Engineer: The target is a Paenibacillus peptidase A2 domain-containing protein: MKIAYDGQLLTTDISVCYQGRTLQIKDIIIDTGSSRTVFSPDVLEEIGVTYENGDPVYEAYGVGGTVPFYTKVMDQIEIDALRIENVEIDVGILPKSHKGLLGLDILKTYGFTVDMEKLELRRPSATTSPT

The starting design is a 94-residue minibinder: SSIRPNFGFAEKRMLATAFVKHAAKRGPEGAHLELKAVAIVALDAARKGEPAEKVIDFLLEVLPYFSKEDQRLILKLIKAIDNGNPNPKYEIKN

A model of the two together, with the target as the first chain:
Amino acid sequence: MKIAYDGQLLTTDISVCYQGRTLQIKDIIIDTGSSRTVFSPDVLEEIGVTYENGDPVYEAYGVGGTVPFYTKVMDQIEIDALRIENVEIDVGILPKSHKGLLGLDILKTYGFTVDMEKLELRRPSATTSPT
Amino acid sequence: SSIRPNFGFAEKRMLATAFVKHAAKRGPEGAHLELKAVAIVALDAARKGEPAEKVIDFLLEVLPYFSKEDQRLILKLIKAIDNGNPNPKYEIKN
């Protein structure tokens, strides 16, 4: 499964579906240092993702102070051939206008291997998400 | 994965304010996309009994980032929240 290297970061494209609207998001950072998968609000606004009552809110503490995030359930995320339904993601502002981070919550849960030499994101035999 | 409880008004205000400021980097048309979230946070806080003064302070903080048209809507929201306050402190102007 293809990934890109821009001289600093590994990136991949992810498709998201929310309430019947689908968006392909390019240049998502593959981030094994993040426990969470996060998308920029700028990107998700195109498919109508906004904060709503009942959405969980949390804070992340960083060098510039606290950064608030909220959690949304996407109807589907597609990462190459893998389709994940009803998946939690976080929405939050990222530095340098980055569009999103693919974190360990997905990479580990679905058994992805990052091949740095071949620039590939691989997983064992394609399987549906456990229920 | 960690368990995250829903936060109160202070955290939701931080979220909405940060998102407005970020979106406003593209000008008032960017900030407009956050107007619904601002209204949701303010009205939910007022409904849950947050002091009107605190909710109005939030709305005044985000107000400058919006277009004149959207500012009028925020000022109407301030007026509505203040009218539910035993001691109204603000008047909405055109």

Where do they meet?

Analyst: The target's site includes acidic D42 and E45 on a helix, a loop from T50 to P56, and a largely hydrophobic surface including P41, V57, P68, Y70, V91 and I93. The binder faces it with two helices and an N-terminal loop. All structures and binding effects here are computed, not observed. Each mutant is compared with the parent, the best design so far.

Engineer: Binder H22 hydrogen-bonds to target D42 and touches I93. Does H to Y at position 22 gain or lose affinity?

Analyst: It loses predicted affinity. No reliable pose emerges, but tyrosine may be unable to reproduce histidine's hydrogen bond.

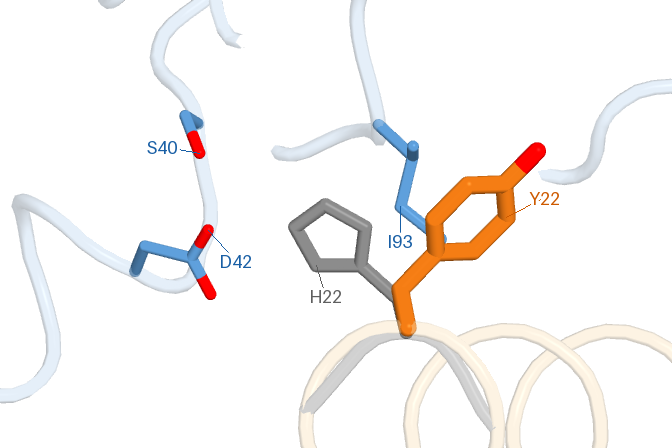
H to Y at position 22, with the old side chain gray, the new one orange, and target S40, D42 and I93 blue. The close-ups each come from a single predicted structure, whose polar contacts are dashed; the discussion ignores those that don't recur across predictions.

Engineer: Binder F19 rests against target P41, Y70, V91, G92 and I93. True or false: F to V at position 19 binds less tightly.

Analyst: True, as modelled. The placement is uncertain, though valine is probably too small to cover that patch.

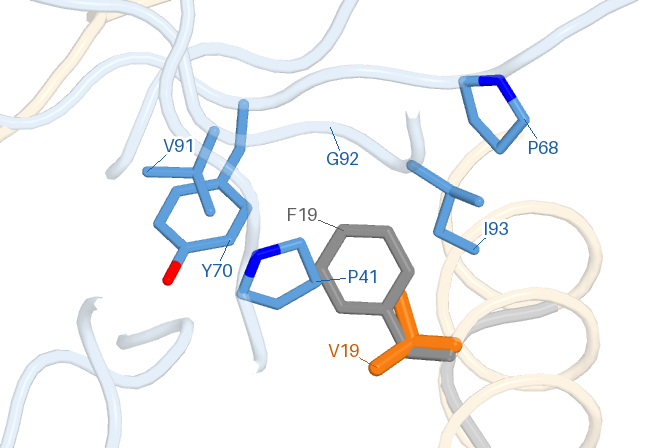
F to V at position 19, near target P41, Y70 and I93.

Engineer: Binder F7, in the loop, touches target V57 and Y58. Before I order F to N at position 7, does it hurt binding?

Analyst: No, it is predicted to help, and this mutant becomes the parent. Asparagine only grazes target D55, so its contacts don't explain the gain.

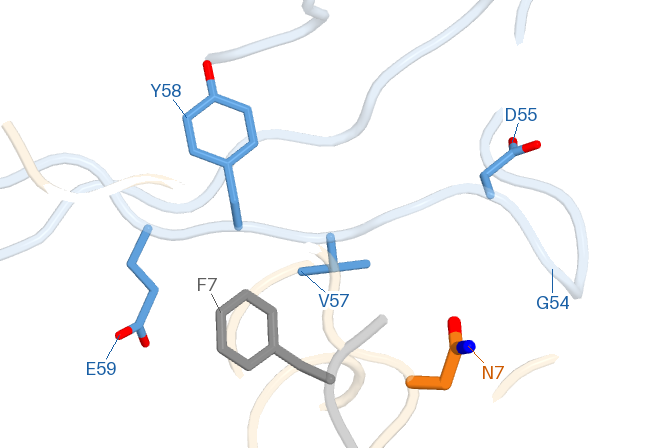
F to N at position 7, near target D55, V57 and Y58.

Engineer: Binder L15, on helix 1, nestles among target Y51, V57, P68, F69 and Y70. Would L to V at position 15 strengthen the grip?

Analyst: No, the predicted grip is far weaker. There is no dependable pose, but the shorter valine likely fills this space poorly.

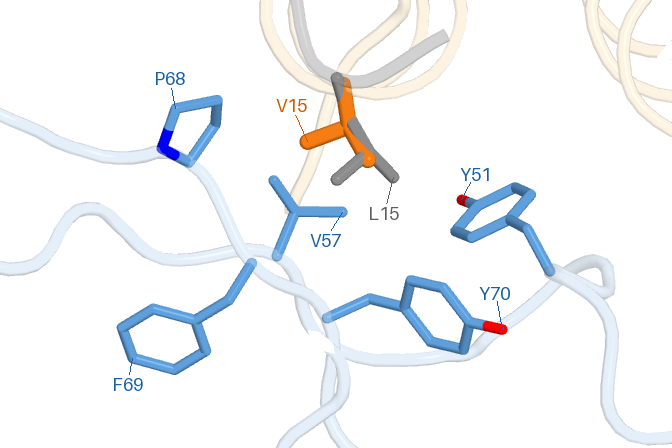
L to V at position 15, near target Y51, P68 and Y70.

Engineer: Binder V41, on helix 2, touches target Y51. Would you expect V to M at position 41 to loosen the hold?

Analyst: Yes, the computed hold loosens. Methionine's contacts are unclear, though its length may crowd the target's ring.

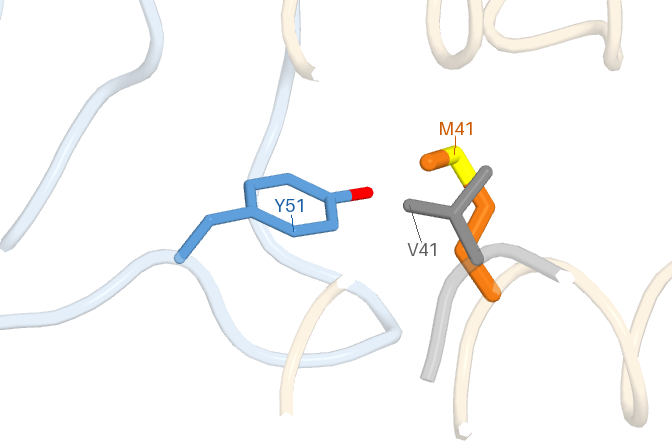
V to M at position 41, beside target Y51.

Engineer: Binder K12 also lies against target Y51. With K to W at position 12, would the mutant lose grip?

Analyst: Yes, a large loss is predicted. The model settles on no clear arrangement; perhaps the rigid indole cannot fit where flexible lysine does.

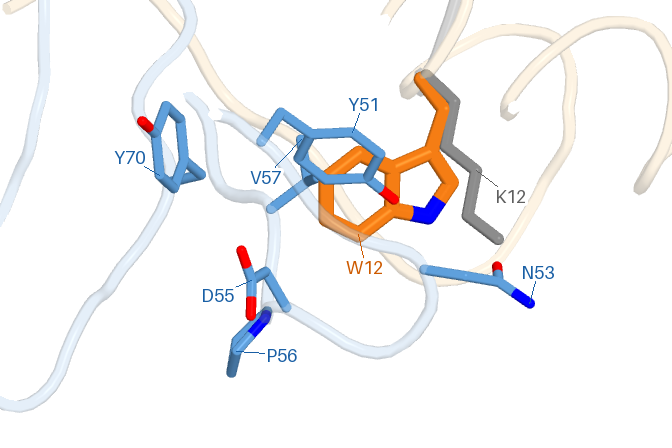
K to W at position 12, near target Y51, N53 and V57.

Engineer: Binder I40 touches target N53. Tell me whether I to K at position 40 gains or loses affinity.

Analyst: It loses affinity in the prediction. Lysine forms a salt bridge with target E52, so the contacts don't explain the loss. An exposed charge pair need not be a net gain.

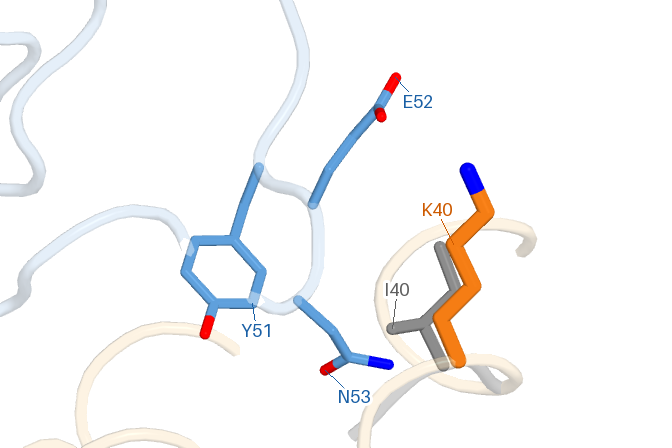
I to K at position 40, near target E52 and N53.

Engineer: Binder F19 covers the patch around target Y70 and I93. True or false: F to L at position 19 binds less tightly.

Analyst: True, predicted binding is much weaker. The pose is uncertain, but the result suggests that hydrophobicity alone cannot substitute for the flat ring.

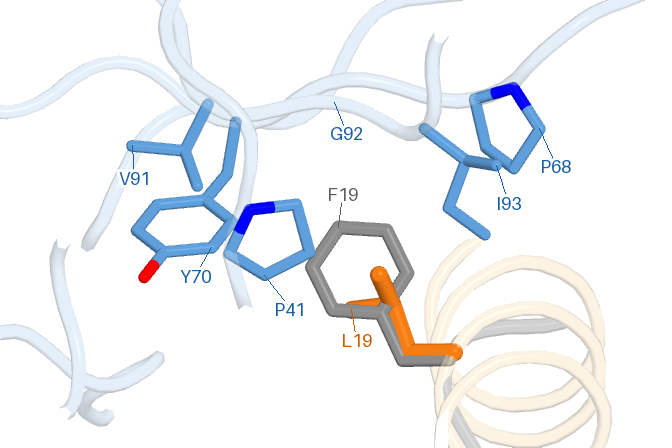
F to L at position 19, near target Y70, V91 and I93.

Engineer: Back to binder V41, against target Y51. Does V to Y at position 41 hurt binding?

Analyst: Yes, modelled binding suffers badly, with no trustworthy pose. Both larger replacements lose, which suggests limited room.

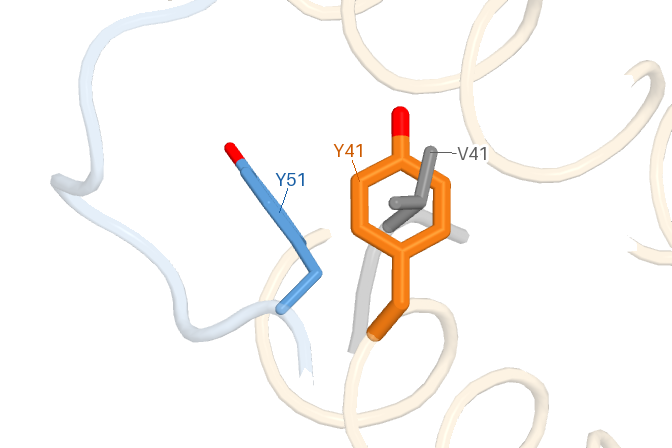
V to Y at position 41, beside target Y51.

Engineer: Binder E34 has no steady contact, though it lies near target E45 in the starting design. Would E to Y at position 34 strengthen the grip?

Analyst: Yes, a large gain is predicted, making this the parent. Tyrosine hydrogen-bonds to target E45 and lies against E45, T50 and Y51, plausibly trading charge repulsion for useful contact. Binder K12 gains a hydrogen bond to target N53, binder V41 shifts from target Y51 to N53, and binder F19 loses touch with target G92.

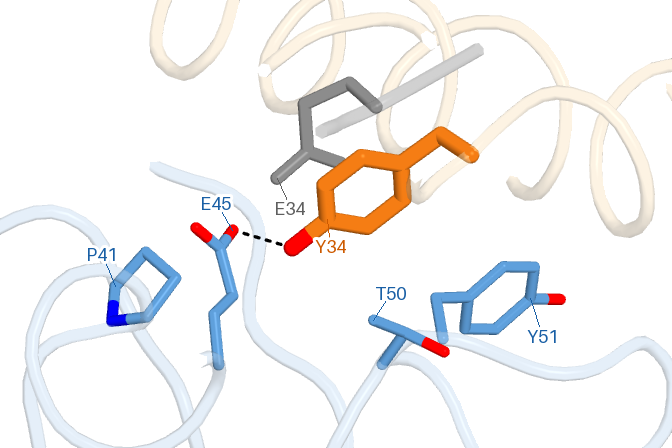
E to Y at position 34, near target E45, T50 and Y51.

Engineer: Binder I40 still touches target N53. Would you expect I to D at position 40 to loosen the hold?

Analyst: No, the computed hold tightens greatly, and this mutant is the new parent. Aspartate keeps that contact, while binder P5 now meets target P56 and Y58. A short polar residue may suit this loop, but the local contacts don't explain so large a gain.

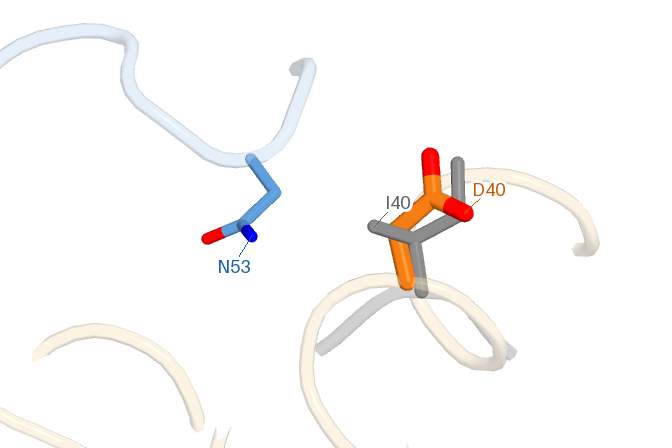
I to D at position 40, beside target N53.

Engineer: Binder H22 retains its hydrogen bond to target D42. With H to E at position 22, would the mutant lose grip?

Analyst: Yes, its grip is expected to loosen. Glutamate touches target I93, but target D42 loses both the hydrogen bond and its salt bridge with binder R26. The two acids probably repel.

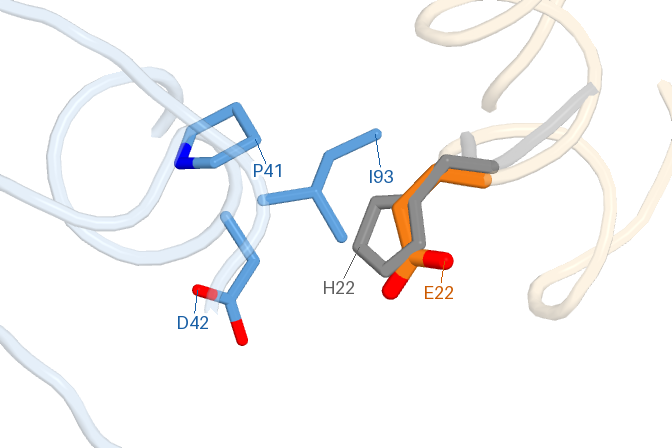
H to E at position 22, near target D42 and I93.

Engineer: Binder F19 now contacts target P41, Y70, V91 and I93. Does F to W at position 19 gain or lose affinity?

Analyst: Predicted affinity falls sharply. Tryptophan adds target P68 and G92 but gives up V91. Since smaller residues also lose, the patch seems to select phenylalanine's shape.

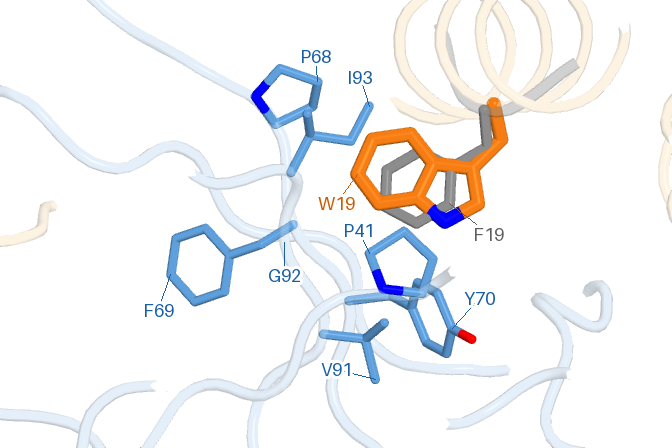
F to W at position 19, near target P68, Y70, V91 and G92.

Engineer: Binder K12 hydrogen-bonds to target N53. True or false: K to F at position 12 binds less tightly.

Analyst: True, far less tightly in the model. The ring meets target Y51 and V57, and binder I3 reaches target Y58. However, the hydrogen bond disappears, and binder N7 loses the packing and hydrogen bond to the backbone that it has with target V57 in this parent. Those losses probably outweigh the added packing.

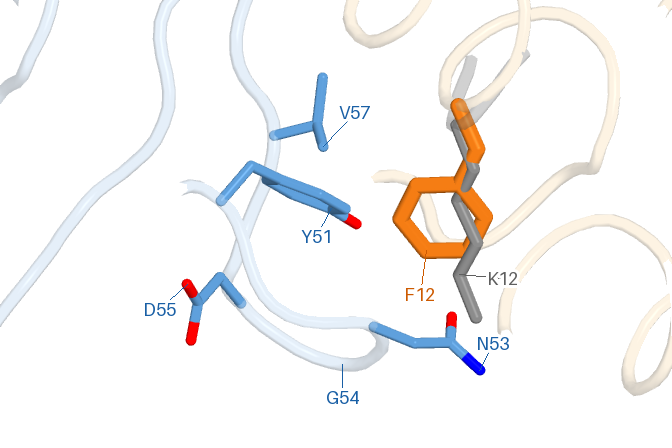
K to F at position 12, near target Y51, N53 and V57.

Engineer: Binder L33, on helix 2, leans on target E45. Before I order L to F at position 33, does it hurt binding?

Analyst: Yes, predicted binding suffers. Phenylalanine adds target G48, V49 and T50, with a backbone hydrogen bond to T50. Yet binder P5 leaves target P56 and binder D40 leaves target N53, so the bulk may nudge the binder out of position.

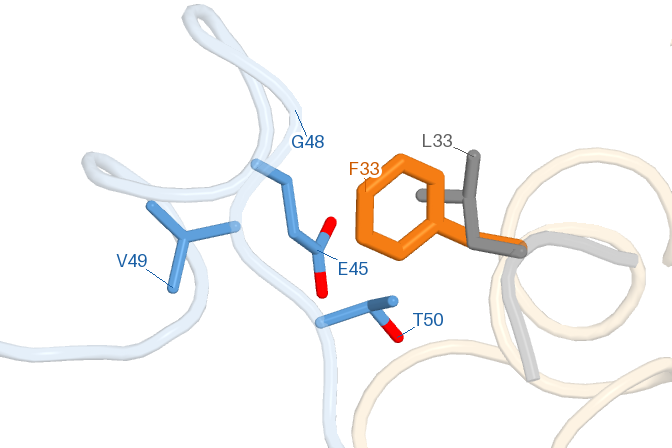
L to F at position 33, near target E45, G48, V49 and T50.

Engineer: Binder L15 still touches target Y51, V57, P68, F69 and Y70. Would L to V at position 15 strengthen this parent's grip?

Analyst: No, the modelled grip weakens. Valine misses target P68 and F69, suggesting that leucine's reach matters. Binder V41 regains target Y51, while binder P5 loses target P56.

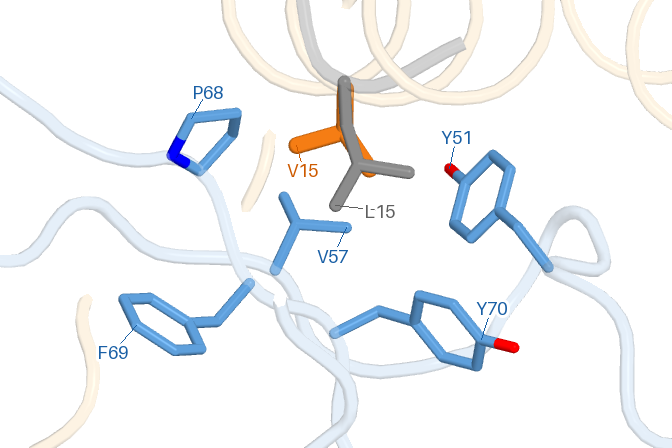
L to V at position 15, near target V57, P68 and F69.

Engineer: Given binder K12's hydrogen bond to target N53, would you expect K to N at position 12 to loosen the hold?

Analyst: Yes, the predicted hold loosens. Asparagine hydrogen-bonds to target Y51 instead, and binder N7 gains a hydrogen bond to the backbone of target D55. Polarity apparently isn't enough without lysine's length or charge.

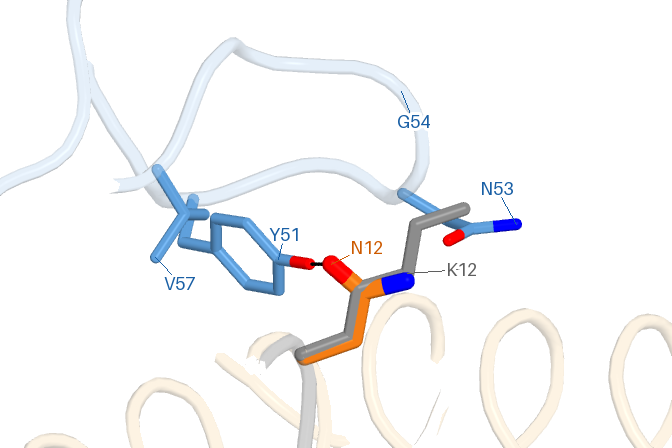
K to N at position 12, near target Y51 and N53.

Engineer: Which design ranks highest overall?

Analyst: The one carrying F to N at position 7, E to Y at position 34 and I to D at position 40. It is predicted to bind far better than the start, with a confidently modelled interface. Its sequence is: SSIRPNNGFAEKRMLATAFVKHAAKRGPEGAHLYLKAVADVALDAARKGEPAEKVIDFLLEVLPYFSKEDQRLILKLIKAIDNGNPNPKYEIKN

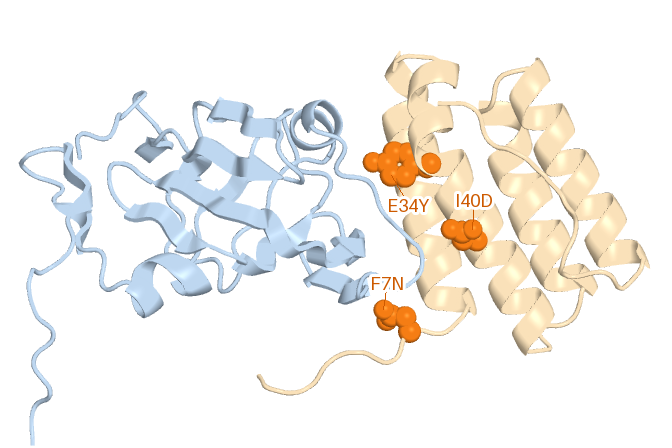
The whole complex, with the target pale blue, the binder pale orange, and binder N7, Y34 and D40 as orange spheres.

Engineer: What does this target want from a binder?

Analyst: The predictions favor a closely fitted hydrophobic center on helix 1, with leucine at 15 reaching target P68 and F69, and phenylalanine at 19 covering target P41, Y70, V91 and I93. Target D42 and E45 suit hydrogen-bond donors or positive charge, supplied by binder H22, R26 and Y34. Near target N53, they favor lysine at 12, aspartate at 40 and compact valine at 41, while asparagine at 7 hydrogen-bonds to the backbone of target V57.

They argue against acids at 22 or 34, tyrosine at 22, aromatics or asparagine at 12, lysine at 40, shortening 15, resizing 19, and extra bulk at 33 or 41. Added contacts seem to help only when the rest of the interface can accommodate them.